The target is the YmcA protein of Brochothrix.

Target sequence: MFSEEDILNKTAELTAAIQRTEEVAFYREVEKQIENNQKIATRIASIKALQKEVVNLEHYKKVNAAKAINDEIDAIQASINELPIVQQFRQSQVDVNELLQLMMRNMTLAVNNEMEEPTNR

Starting nanobody, numbered sequentially along the chain: QVQLQESGGGLVQAGGSLRLSCTVSGRTFSTFTLGWFRQAAGKGREFVAAMDWDTDVTYHTDSVKGRFTISKDSAKNTMYLQMNSLKPEDTAVYYCAHLYFPFSAYKPSEYANWGQGTQVTVSS

Backbone model:
Amino acid sequence: MFSEEDILNKTAELTAAIQRTEEVAFYREVEKQIENNQKIATRIASIKALQKEVVNLEHYKKVNAAKAINDEIDAIQASINELPIVQQFRQSQVDVNELLQLMMRNMTLAVNNEMEEPTNR
Amino acid sequence: QVQLQESGGGLVQAGGSLRLSCTVSGRTFSTFTLGWFRQAAGKGREFVAAMDWDTDVTYHTDSVKGRFTISKDSAKNTMYLQMNSLKPEDTAVYYCAHLYFPFSAYKPSEYANWGQGTQVTVSS
């Protein structure tokens, strides 16, 4: 018969194994490549500068100028989204999240089964 | 991956105040944005406010400007939403969310990670 402690220990072992999975390793490698990408960093800095300018233009109710800057922001955002490494990063987040959701479901089922299994004998 | 934990919700009378907290754990890029969204019963998630973590630039939806203030404590990796002059229409579940790239901070579809939410209820 498995104790509550045995179930928690087995869940911890599964969690550690999941952390070492190829999905998590791939996510971390892609994350590192994105953070070190100078073209992405430059485009992010440009977007942030333009966002500050939009705030100022809206404060002075310069609607047409603000729209033009927002259109420029959208173009730069699209250029980042087109990069294969960014698409891979977004997909790897989905893959890791699905893995974590499966782990949480399995942990919940294991706890519920322990509570519902024969409680005598 | 980034994990978010909200707290500070509750029941308050109209005109009252609450402060929400969002604690960030895990590693992210050197730059990122944290946002607050809210979801009233039967509605979609609505943008409330956001802050660029590295520049402290903030954004607010028009309906909360002057009433809500976003701030942070970098030592605690915590973002706050100070909500003053609360109205019954502010009643919702409030979510903290994390955005890796400086995309449109008002679009929920751009945010990668979400907290589980904290209920705010404003009675008349």

None of these binders has been made or assayed, so every structure and every effect on binding is a computed prediction.

## Step 1: D52L and F103H

D52L replaces an aspartate in the binder's CDR2 that only grazes target Lys48 and Gln51. F103H replaces a CDR3 phenylalanine that lies against target Gln77, Ile80 and Asn81. The variant is inferior to the starting design by the score. It has no reliably modelled pose, so its contacts are unknown. A smaller, more polar ring may cover Ile80 less well, although the loss of the aspartate could also matter.

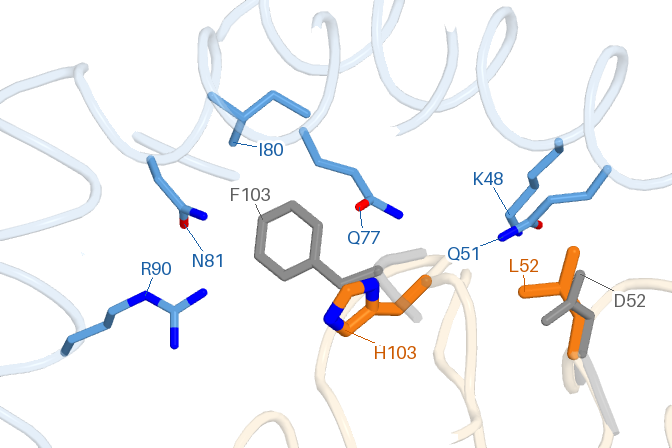
F103H and D52L, superimposed on the earlier pose, with old side chains in gray, new ones in orange and target residues, including Lys48, Gln51 and Ile80, in blue. Only one of the repeated predictions is pictured each time, with dashes for its possible hydrogen bonds; the text follows the consensus of the predictions, so the two can differ.

## Step 2: D52R and Y100N

The binder's Asp52 becomes arginine, and Y100N removes a CDR3 tyrosine that hydrogen-bonds to target Tyr27 and rests on Phe89 and Gln93. Predicted binding is weaker, and no dependable pose emerges. Asparagine offers neither the reach nor the flat surface of tyrosine, while arginine may bring an unwelcome positive charge near target Lys48.

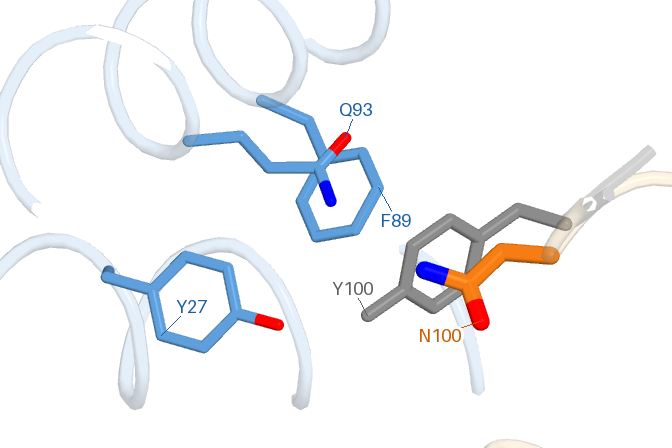
Y100N, overlaid on the earlier pose, with target Tyr27, Phe89 and Gln93.

## Step 3: D54M and F101R

In the binder, Asp54 of CDR2 forms a salt bridge with target Lys48, and Phe101 of CDR3 sits among target Ile34, Ile44, Val86 and Phe89. Together, D54M and F101R are predicted to impair binding. The variant's placement is uncertain, but either change is a plausible cause: methionine cannot form an ion pair, and burying arginine among nonpolar side chains is generally costly.

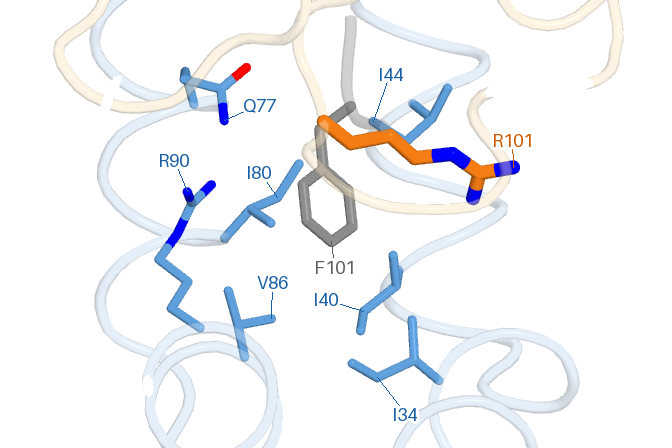
F101R among target residues including Ile34, Ile44 and Val86.

## Step 4: D54N and Y100E

D54N turns the binder's salt-bridge partner for target Lys48 into an amide of similar size. Y100E puts an acid in place of the ring that meets target Tyr27, Phe89 and Gln93. This variant ranks lower and has no trustworthy pose. As in the earlier substitutions at these positions, residue 54 loses its charge and residue 100 its aromatic face, and either loss could be responsible.

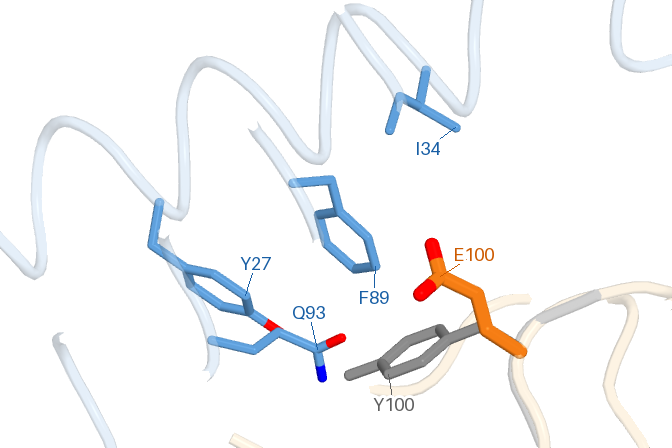
Y100E, placed on the earlier pose, with target Tyr27, Ile34, Phe89 and Gln93.

## Step 5: F103R and S104D

Two adjacent CDR3 residues acquire charges: Phe103, which covers target Gln77, Ile80 and Asn81, and Ser104, which brushes Gln77. Predicted affinity falls. With the pose unresolved, one can only infer that the charged pair, which is expensive to strip of water, compensates poorly for the phenyl ring's packing.

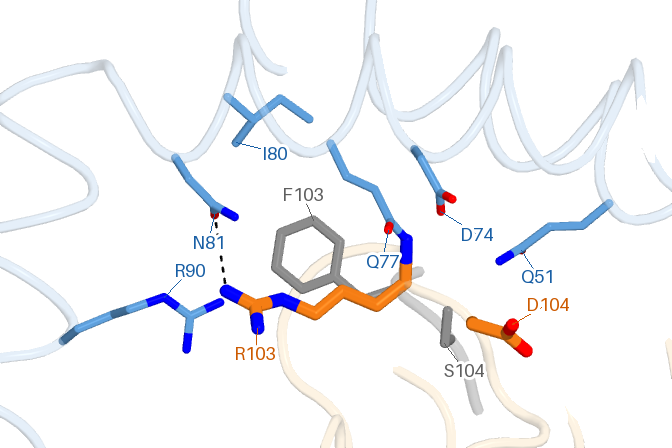
F103R and S104D near target Gln51, Asp74, Gln77 and Ile80.

## Step 6: P102N and F103W

The binder's Pro102 nestles against target Ile44, Ile47 and Lys48, with backbone hydrogen bonds to Gln51 and Gln77. P102N replaces it, while F103W enlarges the neighbouring ring on target Ile80. The pair is predicted to weaken binding, and the complex cannot be modelled with confidence. Proline supplies both a nonpolar surface and a constrained backbone, so its removal may loosen the loop. Tryptophan may also be too bulky.

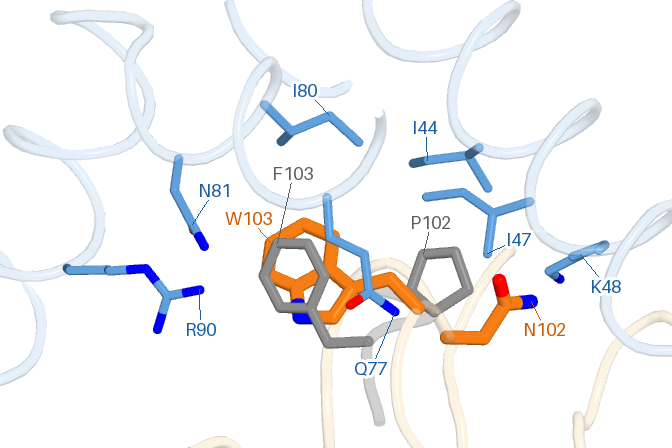
P102N and F103W, mapped onto the earlier pose, with target Ile44, Ile47, Lys48 and Ile80.

## Step 7: T31V and F103L

T31V removes the hydroxyl from a CDR1 threonine in marginal contact with target Ile44 and Lys48. F103L swaps the ring on target Gln77, Ile80 and Asn81 for a branched aliphatic group. The result is inferior by the score, with no settled pose. Leucine is nonpolar too, so position 103 may depend on shape as well as hydrophobicity, but the valine's share in the decline is unknown.

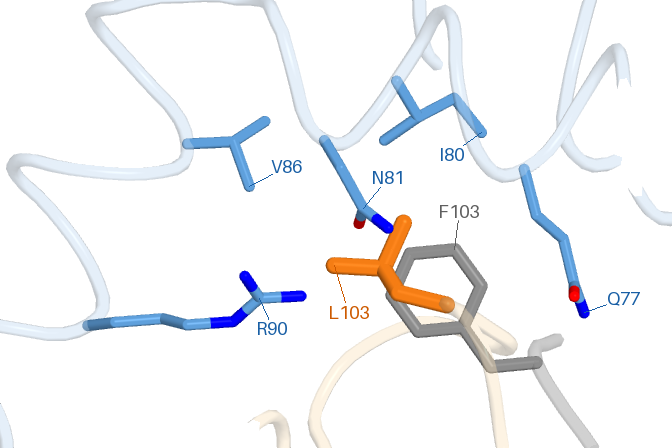
F103L beside target Gln77, Ile80, Asn81, Val86 and Arg90.

## Step 8: P102H and F103W

F103W is now combined with histidine in place of the binder proline that contacts target Ile44, Ile47 and Lys48. Predicted binding is weaker here too, and the pose remains undetermined. Histidine, like asparagine, gives up proline's backbone restraint. Because both proline variants also carry Trp103, the decline cannot be assigned to position 102 alone.

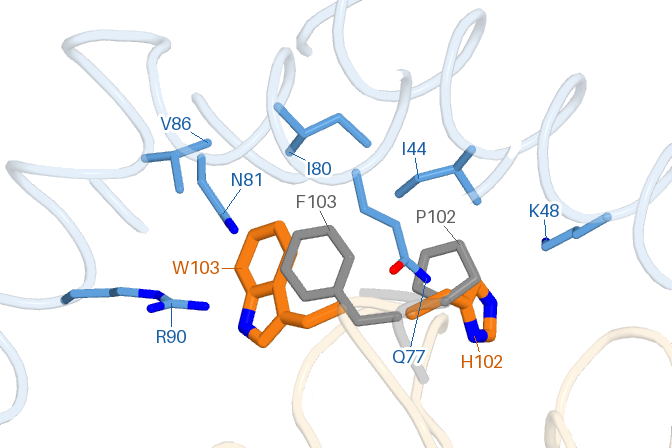
P102H and F103W with target Ile44, Lys48, Gln77 and Ile80.

## Step 9: F29Y and F101M

F29Y adds a hydroxyl to the CDR1 ring that lies on target Glu31, Ile34, Glu35 and Phe89. F101M puts a flexible chain in place of the ring among target Ile34, Ile44, Val86 and Phe89. The variant ranks lower and yields no credible pose, so the starting sequence is still the working design. Both changes are conservative, which suggests that this shared nonpolar patch is particular about at least one of its two rings.

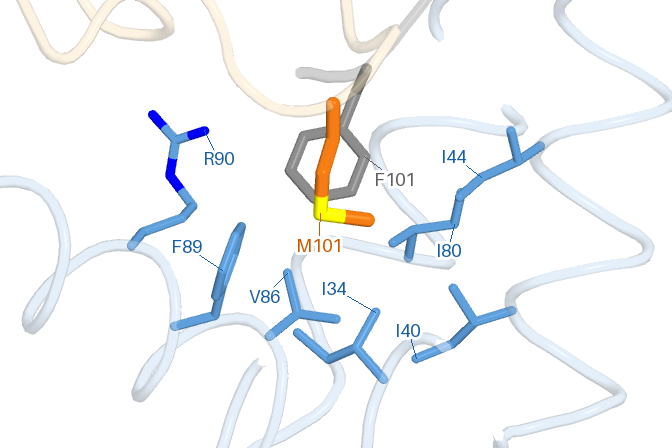
F101M among target residues including Ile34, Ile44, Val86 and Phe89.

## Step 10: T31D and A112G

T31D introduces an acid where the binder's threonine skims target Ile44 and Lys48. A112G trims a CDR3 alanine that lightly touches target Gln93. Predicted affinity rises, and both substitutions enter the working design.

Asp31 forms a salt bridge with target Lys48, while Asp54 loses its own, and Gly112 stays in faint contact with Gln93. The binder's Tyr100 gains packing on target Ile34 but loses its hydrogen bond to Tyr27 and its packing on Gln93. Phe103 now reaches target Ile47. Since one salt bridge replaces another, the benefit may lie partly in the resettling of CDR3, and neither substitution can be credited alone.

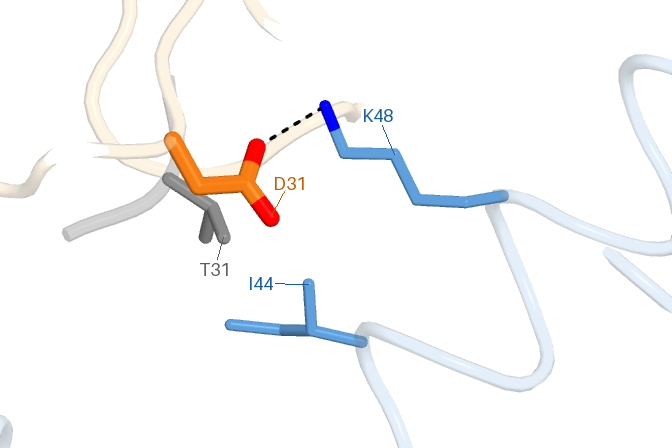
T31D beside target Ile44 and Lys48.

## Step 11: L34I and K107T

Neither the binder's Leu34, in CDR1, nor its Lys107, in CDR3, has a persistent contact with the target. L34I and K107T together are superior to the working design by the score, and both are kept. The new side chains make no lasting contact either, and Asp31 loses its salt bridge to target Lys48. The contacts do not explain the gain, though the two β-branched residues might influence loop conformation.

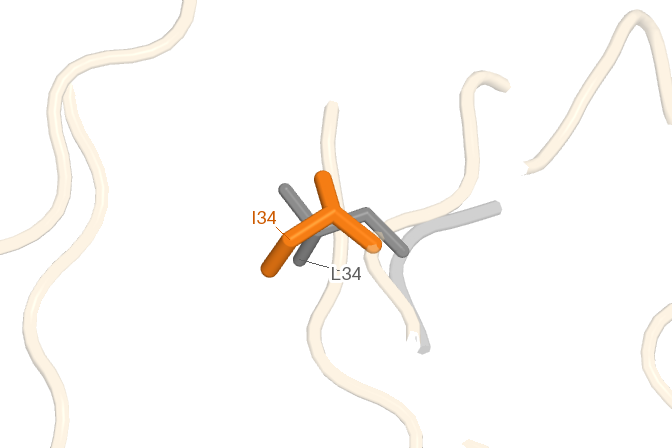
L34I in the binder, with no target residue close enough to be drawn.

## Step 12: L99V and S104L

L99V shortens one CDR3 side chain and S104L enlarges another, at positions that make no regular contact with the target in the working design. The combination is predicted to impair binding and is set aside.

Val99 stays clear of the target, while Leu104 lies against target Gln51 and forms a backbone hydrogen bond to it. Binder Phe29 gains contact with target Glu31, Asp31 regains its salt bridge to Lys48, and Tyr100 trades Glu31 for Gln93. However, Pro102 leaves target Ile47 and Phe103 leaves Ile80. The lost nonpolar packing may outweigh the additions.

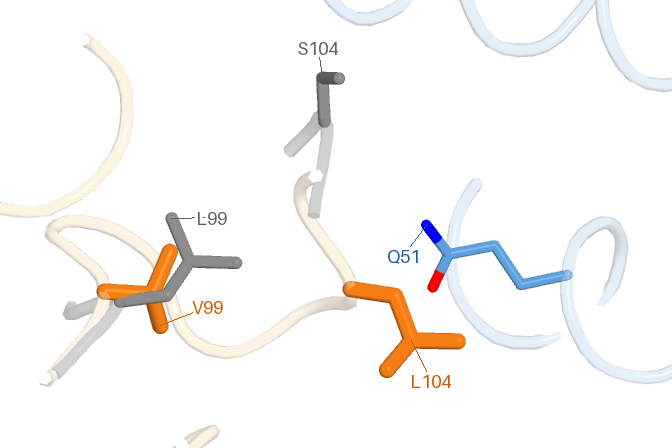
S104L and L99V with target Gln51, the earlier binder overlaid on the new pose.

## Step 13: S104L and P108E

S104L is paired with P108E, which replaces another CDR3 residue that has no sustained contact with the target. The variant ranks lower, leaving the working design unchanged. Leu104 only grazes target Gln77, Glu108 finds no partner, and Pro102 loses its packing on target Ile47. Pro108 may help to shape the loop, although this pair does not isolate its effect.

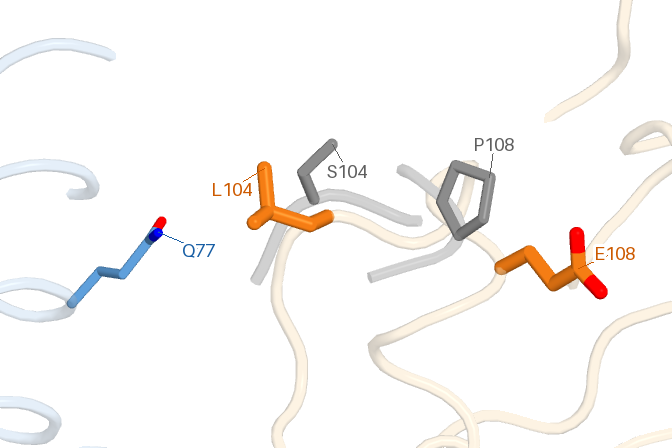
S104L and P108E, with target Gln77.

## Step 14: D52S and G112V

In the working design, the binder's Asp52 lies against target Lys48 and forms a salt bridge with it, while Gly112 just meets target Gln93. With D52S and G112V, predicted binding is far weaker, and neither is retained. No reliable pose is available. Serine, like leucine and arginine before it, removes an acid near Lys48, and valine may crowd the target or strain a backbone suited to glycine.

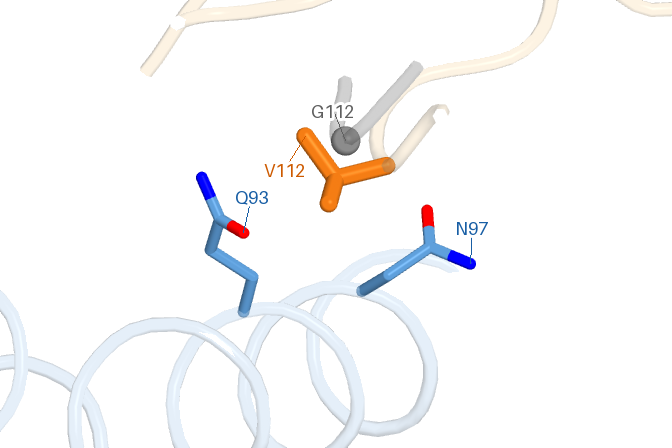
G112V near target Gln93 and Asn97.

## Step 15: S104L and Y106T

S104L is combined with Y106T, which exchanges a large CDR3 ring for a small polar side chain. Neither original residue touches the target consistently. Predicted affinity rises by a large margin, and this variant becomes the working design.

Leu104 rests on target Gln51, whereas Thr106 makes no stable contact. In CDR1, Arg27 and Phe29 gain packing on target Glu31, and Phe29 also on Phe89. Asp52 loses its salt bridge to target Lys48, Tyr100 leaves Glu31, and Pro102 leaves Ile47. Leu104 also appears in two lower-ranking variants, one of which touches Gln51, so that contact is not a sufficient explanation. Thr106 may let the loop seat differently, alone or in concert with the leucine.

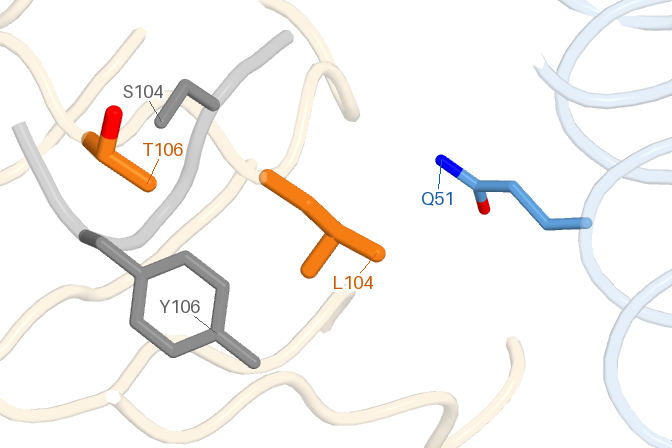
S104L and Y106T, with target Gln51.

## The final design

The best design overall comes from step 15 and carries T31D, L34I, S104L, Y106T, K107T and A112G. It ranks far higher than the start, and its interface is predicted with moderate confidence.

Final sequence: QVQLQESGGGLVQAGGSLRLSCTVSGRTFSDFTIGWFRQAAGKGREFVAAMDWDTDVTYHTDSVKGRFTISKDSAKNTMYLQMNSLKPEDTAVYYCAHLYFPFLATTPSEYGNWGQGTQVTVSS

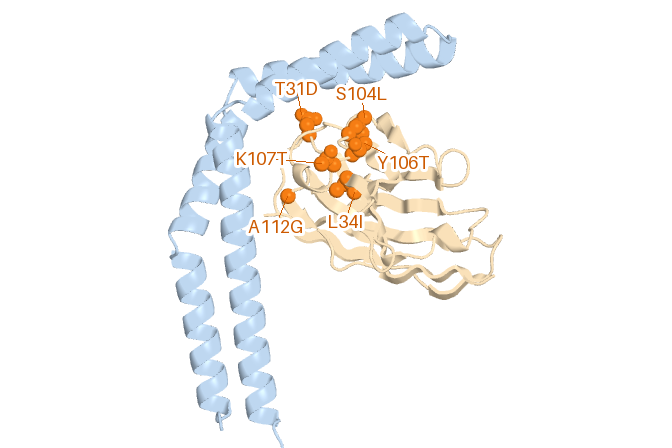
The whole final complex, with the target in pale blue, the binder in pale orange and the side chains that differ from the start as orange spheres.

## What the target wants from a binder

The predictions favor an aromatic and nonpolar core against the target's helices. Binder Phe29 and Phe101 share target Ile34, with Phe29 also covering Phe89 and Phe101 reaching Ile44, Ile80 and Val86. Pro102 lies on target Ile44 and Lys48 and hydrogen-bonds to Gln51 through its backbone. Phe103 covers target Ile47, Gln77 and Ile80, while Tyr100 meets Phe89 and, in the final model, again hydrogen-bonds to Tyr27.

Around this core, the models favor complementary charges. Acids belong near target Lys48, whose partner varies among binder Asp31, Asp52 and Asp54, with Asp31 and Asp54 engaged in the final complex. Binder Arg27 pairs with target Glu31 and Glu35, and Glu110 with Arg90. Glycine appears to suit position 112, where the backbone hydrogen-bonds to target Asn97. Leucine at 104 is favored only in the company of Thr106, and positions away from the interface, such as binder 34, 106 and 107, deserve attention.

The predictions argue against replacing Phe29 or residues 100 to 103, even conservatively, against removing the CDR2 acids, and against bulk at 112. All these substitutions were made in pairs, so the preferences at individual positions remain inferences.